# Mutating a nanobody against a YdhG-like protein

The target was a YdhG-like domain-containing protein from the Terrabacteria group: MATKSKNDSAAVEAYLATLPQNEQDALESLRRLIKETVPQVEERISYGTTVMFSLGHDLVGFVSQKKHLSFFTASPKLAAAMKDEITKTHKVSGATIHFTPDNPLPTPLVEKIIKARLSENKASRRLNNGLEA

The starting nanobody was: DVQLVESGGGSVQAGGSLRLSCAASGRVEDILFVAWFRQAPGKEREFVVAINLKTGHASYADSVKGRFTISVDNAKDTVYLQMNSLKPEDTAVYYCAAQLRSSLERDSGLYWGLGTQVTVSS

No experimental measurements were used, so all structures and binding effects here are computational predictions. Numbering runs sequentially along each chain, without an antibody scheme.

The site had two main parts. Across the target's alanine-rich helix, from Ala10 to Thr18, lay the nanobody's CDR1, CDR2 and framework residues. CDR3 reached a neighboring target strand and loop, from Arg44 to Gly48, as well as the N-terminal tail around Lys4.

Each mutant was built from the best design so far, called the parent sequence, and compared with it. All mutations were in the nanobody.

## Ser59 to Leu

Changing Ser59 to Leu in CDR2 scored far below the parent sequence. Serine had rested against Ala17 on the target helix, whereas the mutant could not be placed reliably. Leucine is larger and has no hydroxyl, so this spot may need a small or polar side chain.

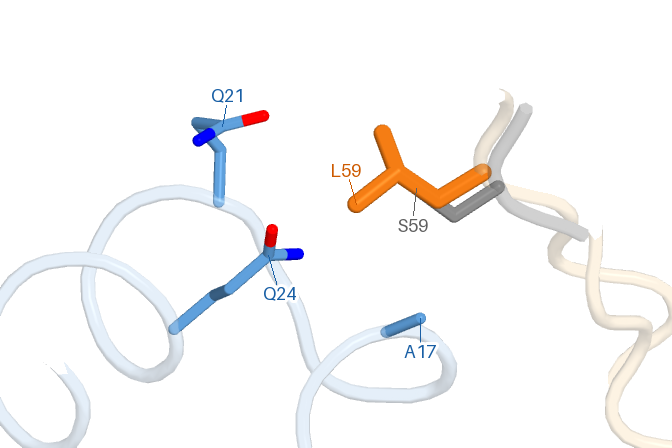
Ser59 to Leu near target Ala17, Gln21 and Gln24, with the old side chain gray, the new one orange and target residues blue. Here and below, any dashes link polar atoms that lie close in one sampled model; the text goes by what most predictions agree on, which may be fewer bonds.

## Phe33 to Gln and Ser103 to Thr

Phe33 to Gln in CDR1, with Ser103 to Thr in CDR3, was strongly disfavored by the calculation. Phe33 had covered target Ala14, Tyr15 and Thr18, while Ser103 only grazed Tyr47 and Gly48. No dependable binding geometry emerged. A polar amide on that largely nonpolar helix patch was a plausible cause, although neither mutation was tested alone.

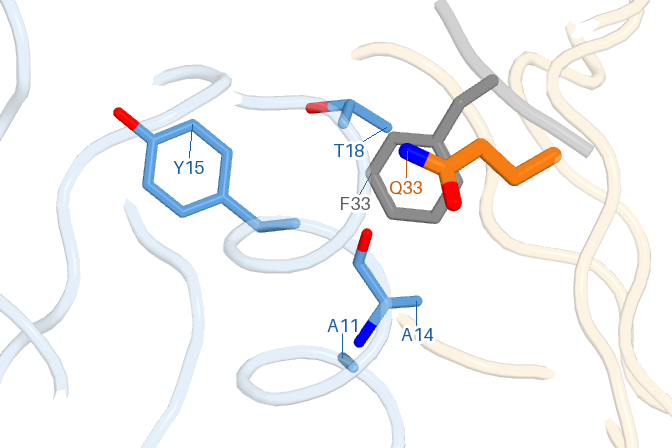
Phe33 to Gln beside target Ala11, Ala14, Tyr15 and Thr18.

## Ser108 to Thr and Leu110 to Asp

The CDR3 mutant combining Ser108 to Thr with Leu110 to Asp scored well below the parent sequence, and its placement was uncertain. Ser108 had touched target Ser46 and hydrogen-bonded through its backbone to Lys4. Leu110 had lain over target Ala10 and Ala11. Alanine methyl groups offer a carboxylate nothing in exchange for lost water, which may explain the result, though threonine could also have contributed.

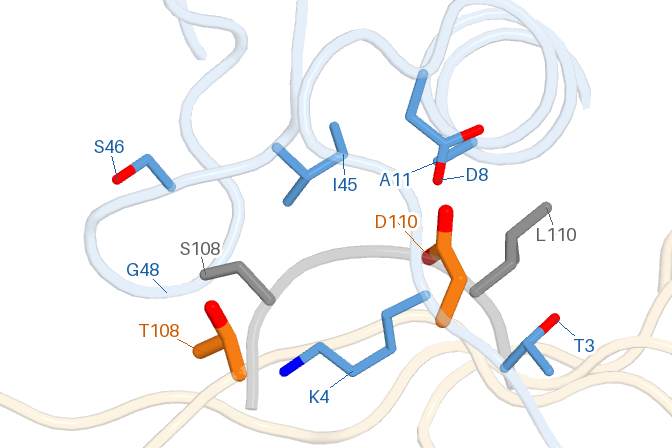
Ser108 to Thr and Leu110 to Asp, laid onto the earlier design's pose near target Lys4, Asp8, Ala11 and Ser46.

## Leu32 to Tyr and Ser103 to Tyr

The calculation favored Leu32 to Tyr in CDR1 together with Ser103 to Tyr in CDR3, and this mutant became the parent sequence. Leu32 had only brushed target Thr49, but the tyrosine ring settled against both Tyr15 and Thr49. Tyr103 stayed at the margin of target Tyr47. In CDR2, Ala50, Asn52 and His57 gained contacts with target Ala14, Thr18 and Leu19, respectively.

There were losses too. Ser102 gave up its backbone hydrogen bond with target Gly48, and Glu105 its salt bridge to Arg44 and hydrogen bond to Ser46. Broader packing seemingly outweighed these, though the credit belonged to the pair.

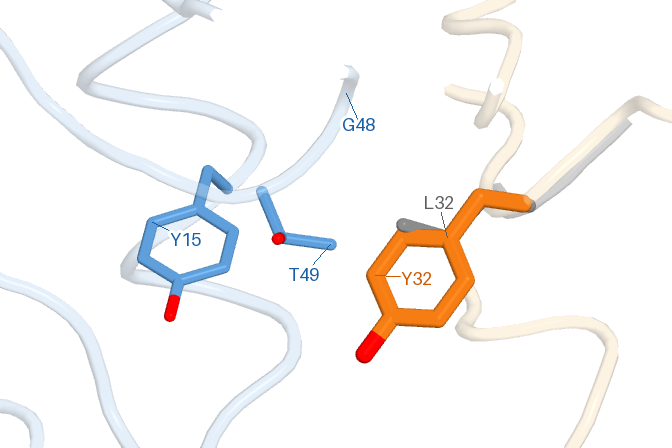
Leu32 to Tyr beside target Tyr15, Gly48 and Thr49.

## Arg106 to Lys

Arg106 to Lys in CDR3 scored about level with the parent sequence, which was kept. Arginine had formed a salt bridge with the target's Asp58 and a backbone hydrogen bond to its Ser46. Lysine lost both, but kept the packing and backbone pairing with target Tyr47 and remained near the like-charged Arg44. The salt bridge therefore appeared dispensable.

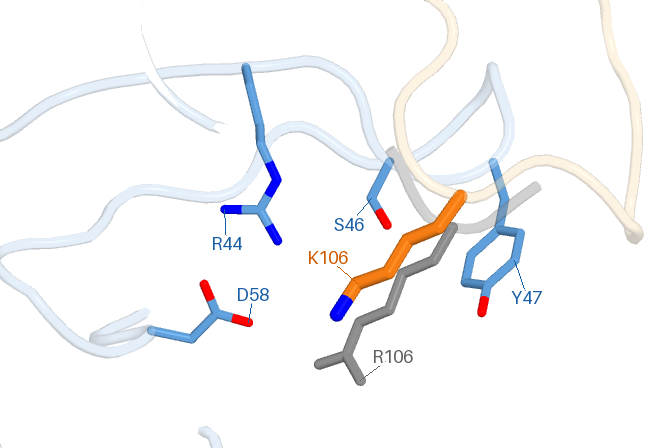
Arg106 to Lys among target Arg44, Ser46, Tyr47 and Asp58.

## Arg106 to Ile

With Arg106 to Ile, the mutant scored below the parent sequence. Isoleucine preserved the backbone bonds to target Ser46 and Tyr47 and removed the like-charge encounter with Arg44. It lost the bridge to target Asp58, but so had lysine, without penalty. A purely hydrophobic side chain may simply have suited these charged surroundings poorly.

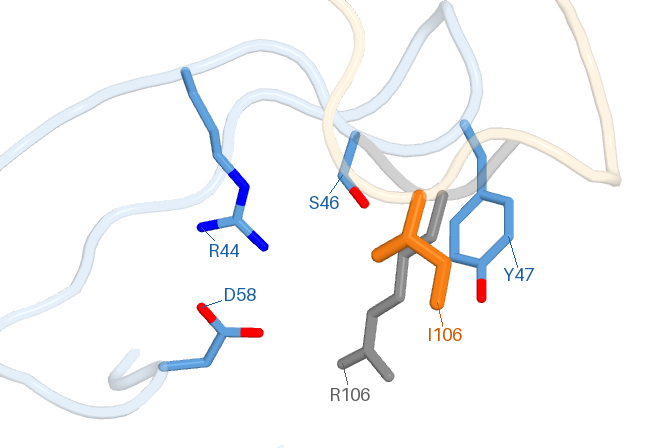
Arg106 to Ile among target Arg44, Ser46, Tyr47 and Asp58.

## Phe33 to Leu and Ser102 to Thr

Phe33 to Leu, paired with Ser102 to Thr in CDR3, scored above the parent sequence and replaced it. Leucine kept a hydrophobic contact with target Ala14 and Thr18, though in this model it fell short of Tyr15. Thr102, like serine, met the target only lightly.

Elsewhere, Tyr32 gained a hydrogen bond to the backbone of target Gly48, and Glu105 recovered its bonds to Arg44 and Ser46, while some CDR3 backbone bonds to the strand were lost. A smaller residue at 33 may have let the neighboring loops settle, but threonine's share was unknown.

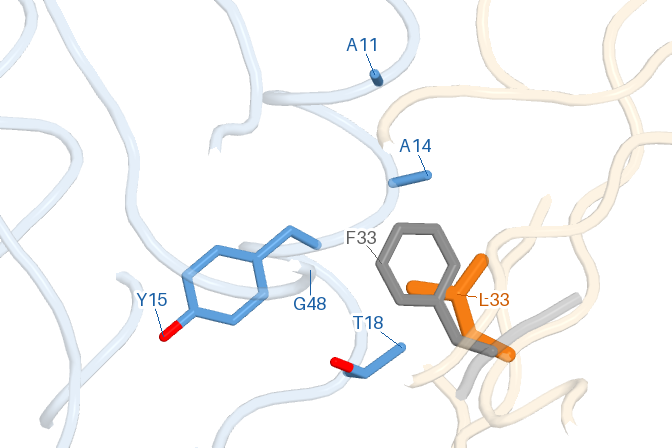
Phe33 to Leu near target Ala14, Tyr15, Thr18 and Gly48.

## Gly109 to Phe and Leu110 to Phe

Introducing Gly109 to Phe and Leu110 to Phe in CDR3 was disfavored by the calculation. Glycine had hardly engaged the target, whereas Phe109 leaned on its Lys4. Phe110 extended leucine's contacts with target Ala10 and Ala11 to Asn7 and Ala14, and its backbone bonded to Ser5. However, the nanobody shifted, and Glu105 came away from target Arg44 and Ser46. The added bulk seemed to win local contacts at the expense of the overall fit.

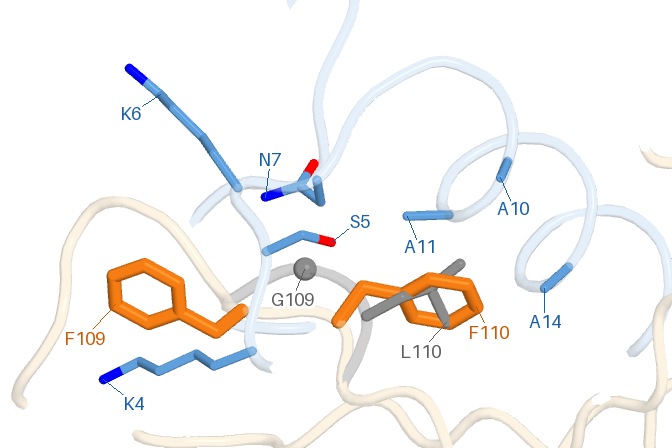
Gly109 to Phe and Leu110 to Phe near target Lys4, Ser5, Asn7, Ala10, Ala11 and Ala14.

## Ser108 to Asn

The calculation was indifferent to Ser108 to Asn, so the parent sequence stayed. Serine had touched target Ser46 and hydrogen-bonded to the backbone of Tyr47 and Gly48. Asparagine kept the Ser46 contact and Gly48 bond and reached Ile45, but dropped the Tyr47 bond. Thr102 gained a backbone bond with target Gly48, while Phe47 and Glu105 each lost some contact. These exchanges apparently balanced.

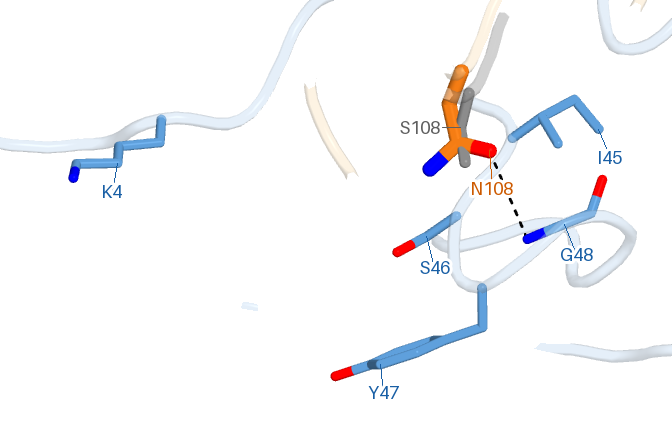
Ser108 to Asn beside target Ile45, Ser46, Tyr47 and Gly48.

## Leu33 to Phe and Gly109 to Lys

Combining Leu33 to Phe with Gly109 to Lys scored far below the parent sequence. The ring reached target Tyr15 again, and lysine found no lasting partner. Despite new contacts elsewhere in CDR3, Tyr32 lost its bond to target Gly48, and Glu105 its bonds to Arg44 and Ser46. This fitted a preference for leucine at 33, but removing a flexible glycine could also have strained the loop.

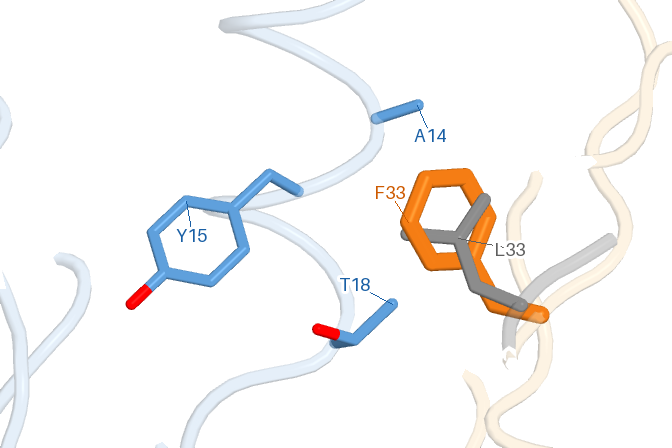
Leu33 to Phe against target Ala14, Tyr15 and Thr18.

## Ala58 to Ser

Ala58 to Ser in CDR2 was favored by the calculation and was carried into the parent sequence. Both side chains merely skimmed target Ala17. Serine adds a hydroxyl that can interact with water or the nanobody itself, but the target contacts did not explain the gain.

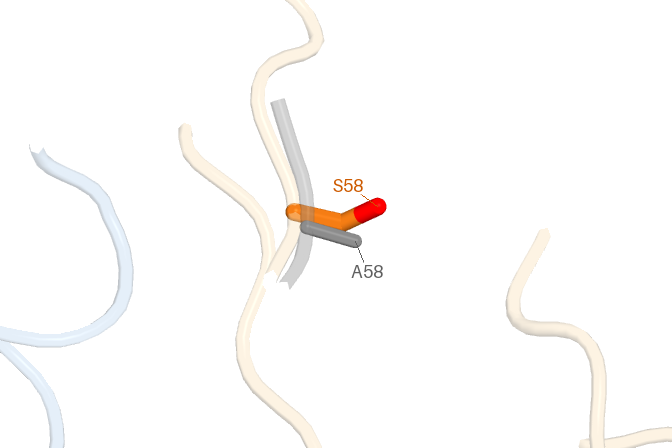
Ala58 to Ser, with no target residue close enough to be drawn.

## Leu104 to Thr and Asp107 to Asn

The CDR3 pair Leu104 to Thr and Asp107 to Asn scored below the parent sequence. Position 104 had no stable target contact with either side chain. Asp107 had been just within reach of target Lys4, but asparagine was not. Arg106, whose backbone bonded to that lysine in this parent, lost the bond. Removing a negative charge may have loosened the hold on the tail, or threonine may have altered the loop.

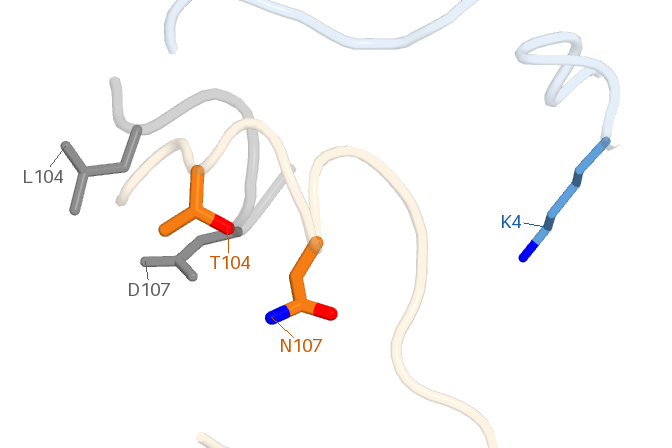
Leu104 to Thr and Asp107 to Asn, shown with target Lys4.

## Arg106 to Lys and Gly109 to Lys

The calculation disfavored Arg106 to Lys combined with Gly109 to Lys. Residue 106 traded its backbone bond to target Lys4 for contacts with Ser46 and Tyr47, while Lys109 only grazed Asp8. Glu105 lost its bonds to target Arg44 and Ser46, and Asp107 took over the salt bridge. Lys106 alone had been neutral in an earlier parent, so suspicion fell on replacing the glycine, though that mutation was never isolated.

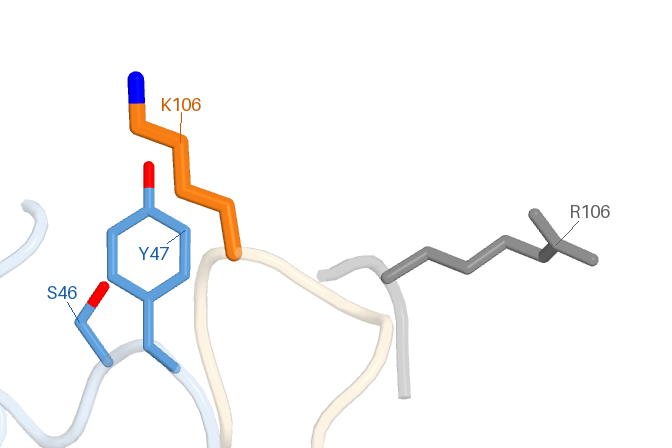
Arg106 to Lys near target Ser46 and Tyr47, with the old binder laid onto the new pose.

## Leu33 to Trp and Asp107 to Lys

A mutant carrying Leu33 to Trp and Asp107 to Lys scored far below the parent sequence. Tryptophan covered target Ala14, Tyr15 and Thr18, all of which leucine already reached in this parent. Lys107 lost aspartate's faint contact with target Lys4. Ser59 lost hydrogen bonds to target Gln24 and the Ala17 backbone, and Glu105 lost its bridge to Arg44. Either the bulky indole or the charge reversal near a target lysine could have been responsible.

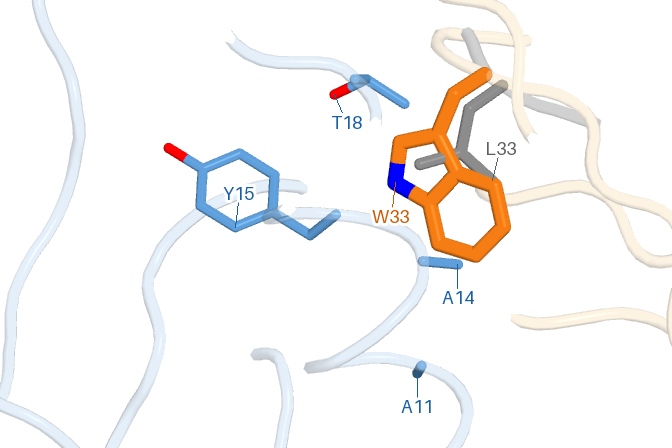
Leu33 to Trp beside target Ala11, Ala14, Tyr15 and Thr18.

## Ser58 to Gly and Arg106 to Thr

Ser58 to Gly with Arg106 to Thr scored on a par with the parent sequence, which was retained. Glycine remained peripheral, brushing target Thr18 as well as Ala17. Thr106 kept the hydrogen bond to target Lys4, consistent with a bond made by the backbone rather than the arginine side chain.

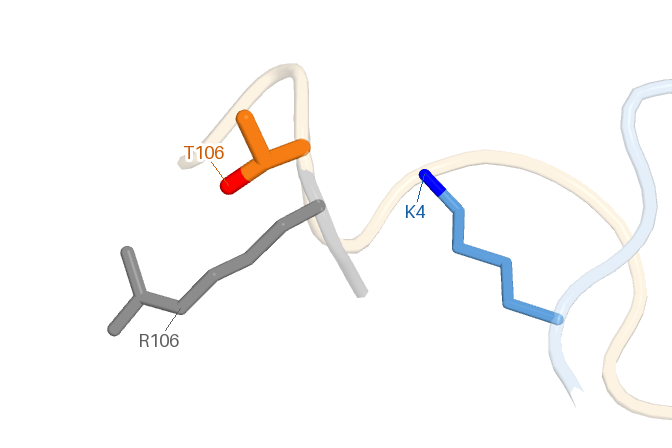
Arg106 to Thr beside target Lys4.

## What the target wanted from a binder

The best design carried Leu32 to Tyr, Phe33 to Leu, Ala58 to Ser, Ser102 to Thr and Ser103 to Tyr. It scored far above the starting nanobody, with a confidently predicted interface.

Its sequence was: DVQLVESGGGSVQAGGSLRLSCAASGRVEDIYLVAWFRQAPGKEREFVVAINLKTGHSSYADSVKGRFTISVDNAKDTVYLQMNSLKPEDTAVYYCAAQLRTYLERDSGLYWGLGTQVTVSS

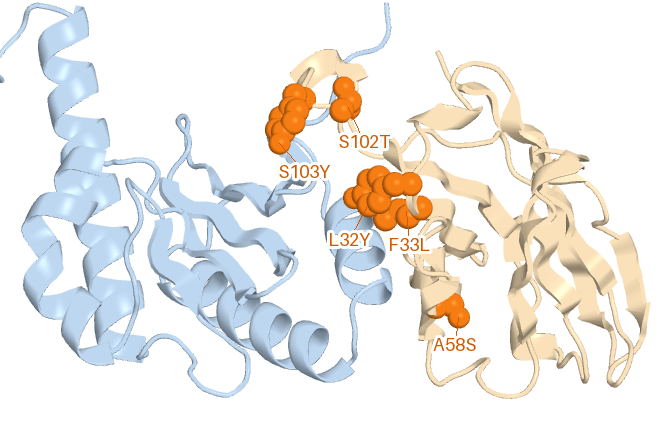
The final complex, with the target pale blue, the nanobody pale orange and side chains differing from the start as orange spheres.

On the target helix, the predictions favored moderately sized hydrophobic side chains: Leu33 over Ala14, Tyr15 and Thr18, and Leu110 over Ala10 and Ala11, supported by framework Phe37, Phe47 and Trp112. Toward the helix end, they favored a small polar Ser59 bonding to target Ala17 and Gln24, with His57 bonding to the Leu19 backbone. Serine also outdid alanine at nanobody position 58, for unclear reasons.

Around the target strand and loop, the favored design placed Tyr32 against Tyr15 and Thr49, Tyr103 against Tyr47 and Gly48, and the Thr102 backbone against Gly48. Acidic Glu105 paired with target Arg44 and Ser46. Several disfavored mutants lost that pairing, although one favored mutant did too. Nanobody positions 106 and 108 tolerated some polar alternatives.

The predictions argued against leucine at 59 and isoleucine at 106. With less certainty, because the mutations came in pairs, they also argued against glutamine or large rings at 33, aspartate or phenylalanine at 110, and replacing Asp107 or Gly109.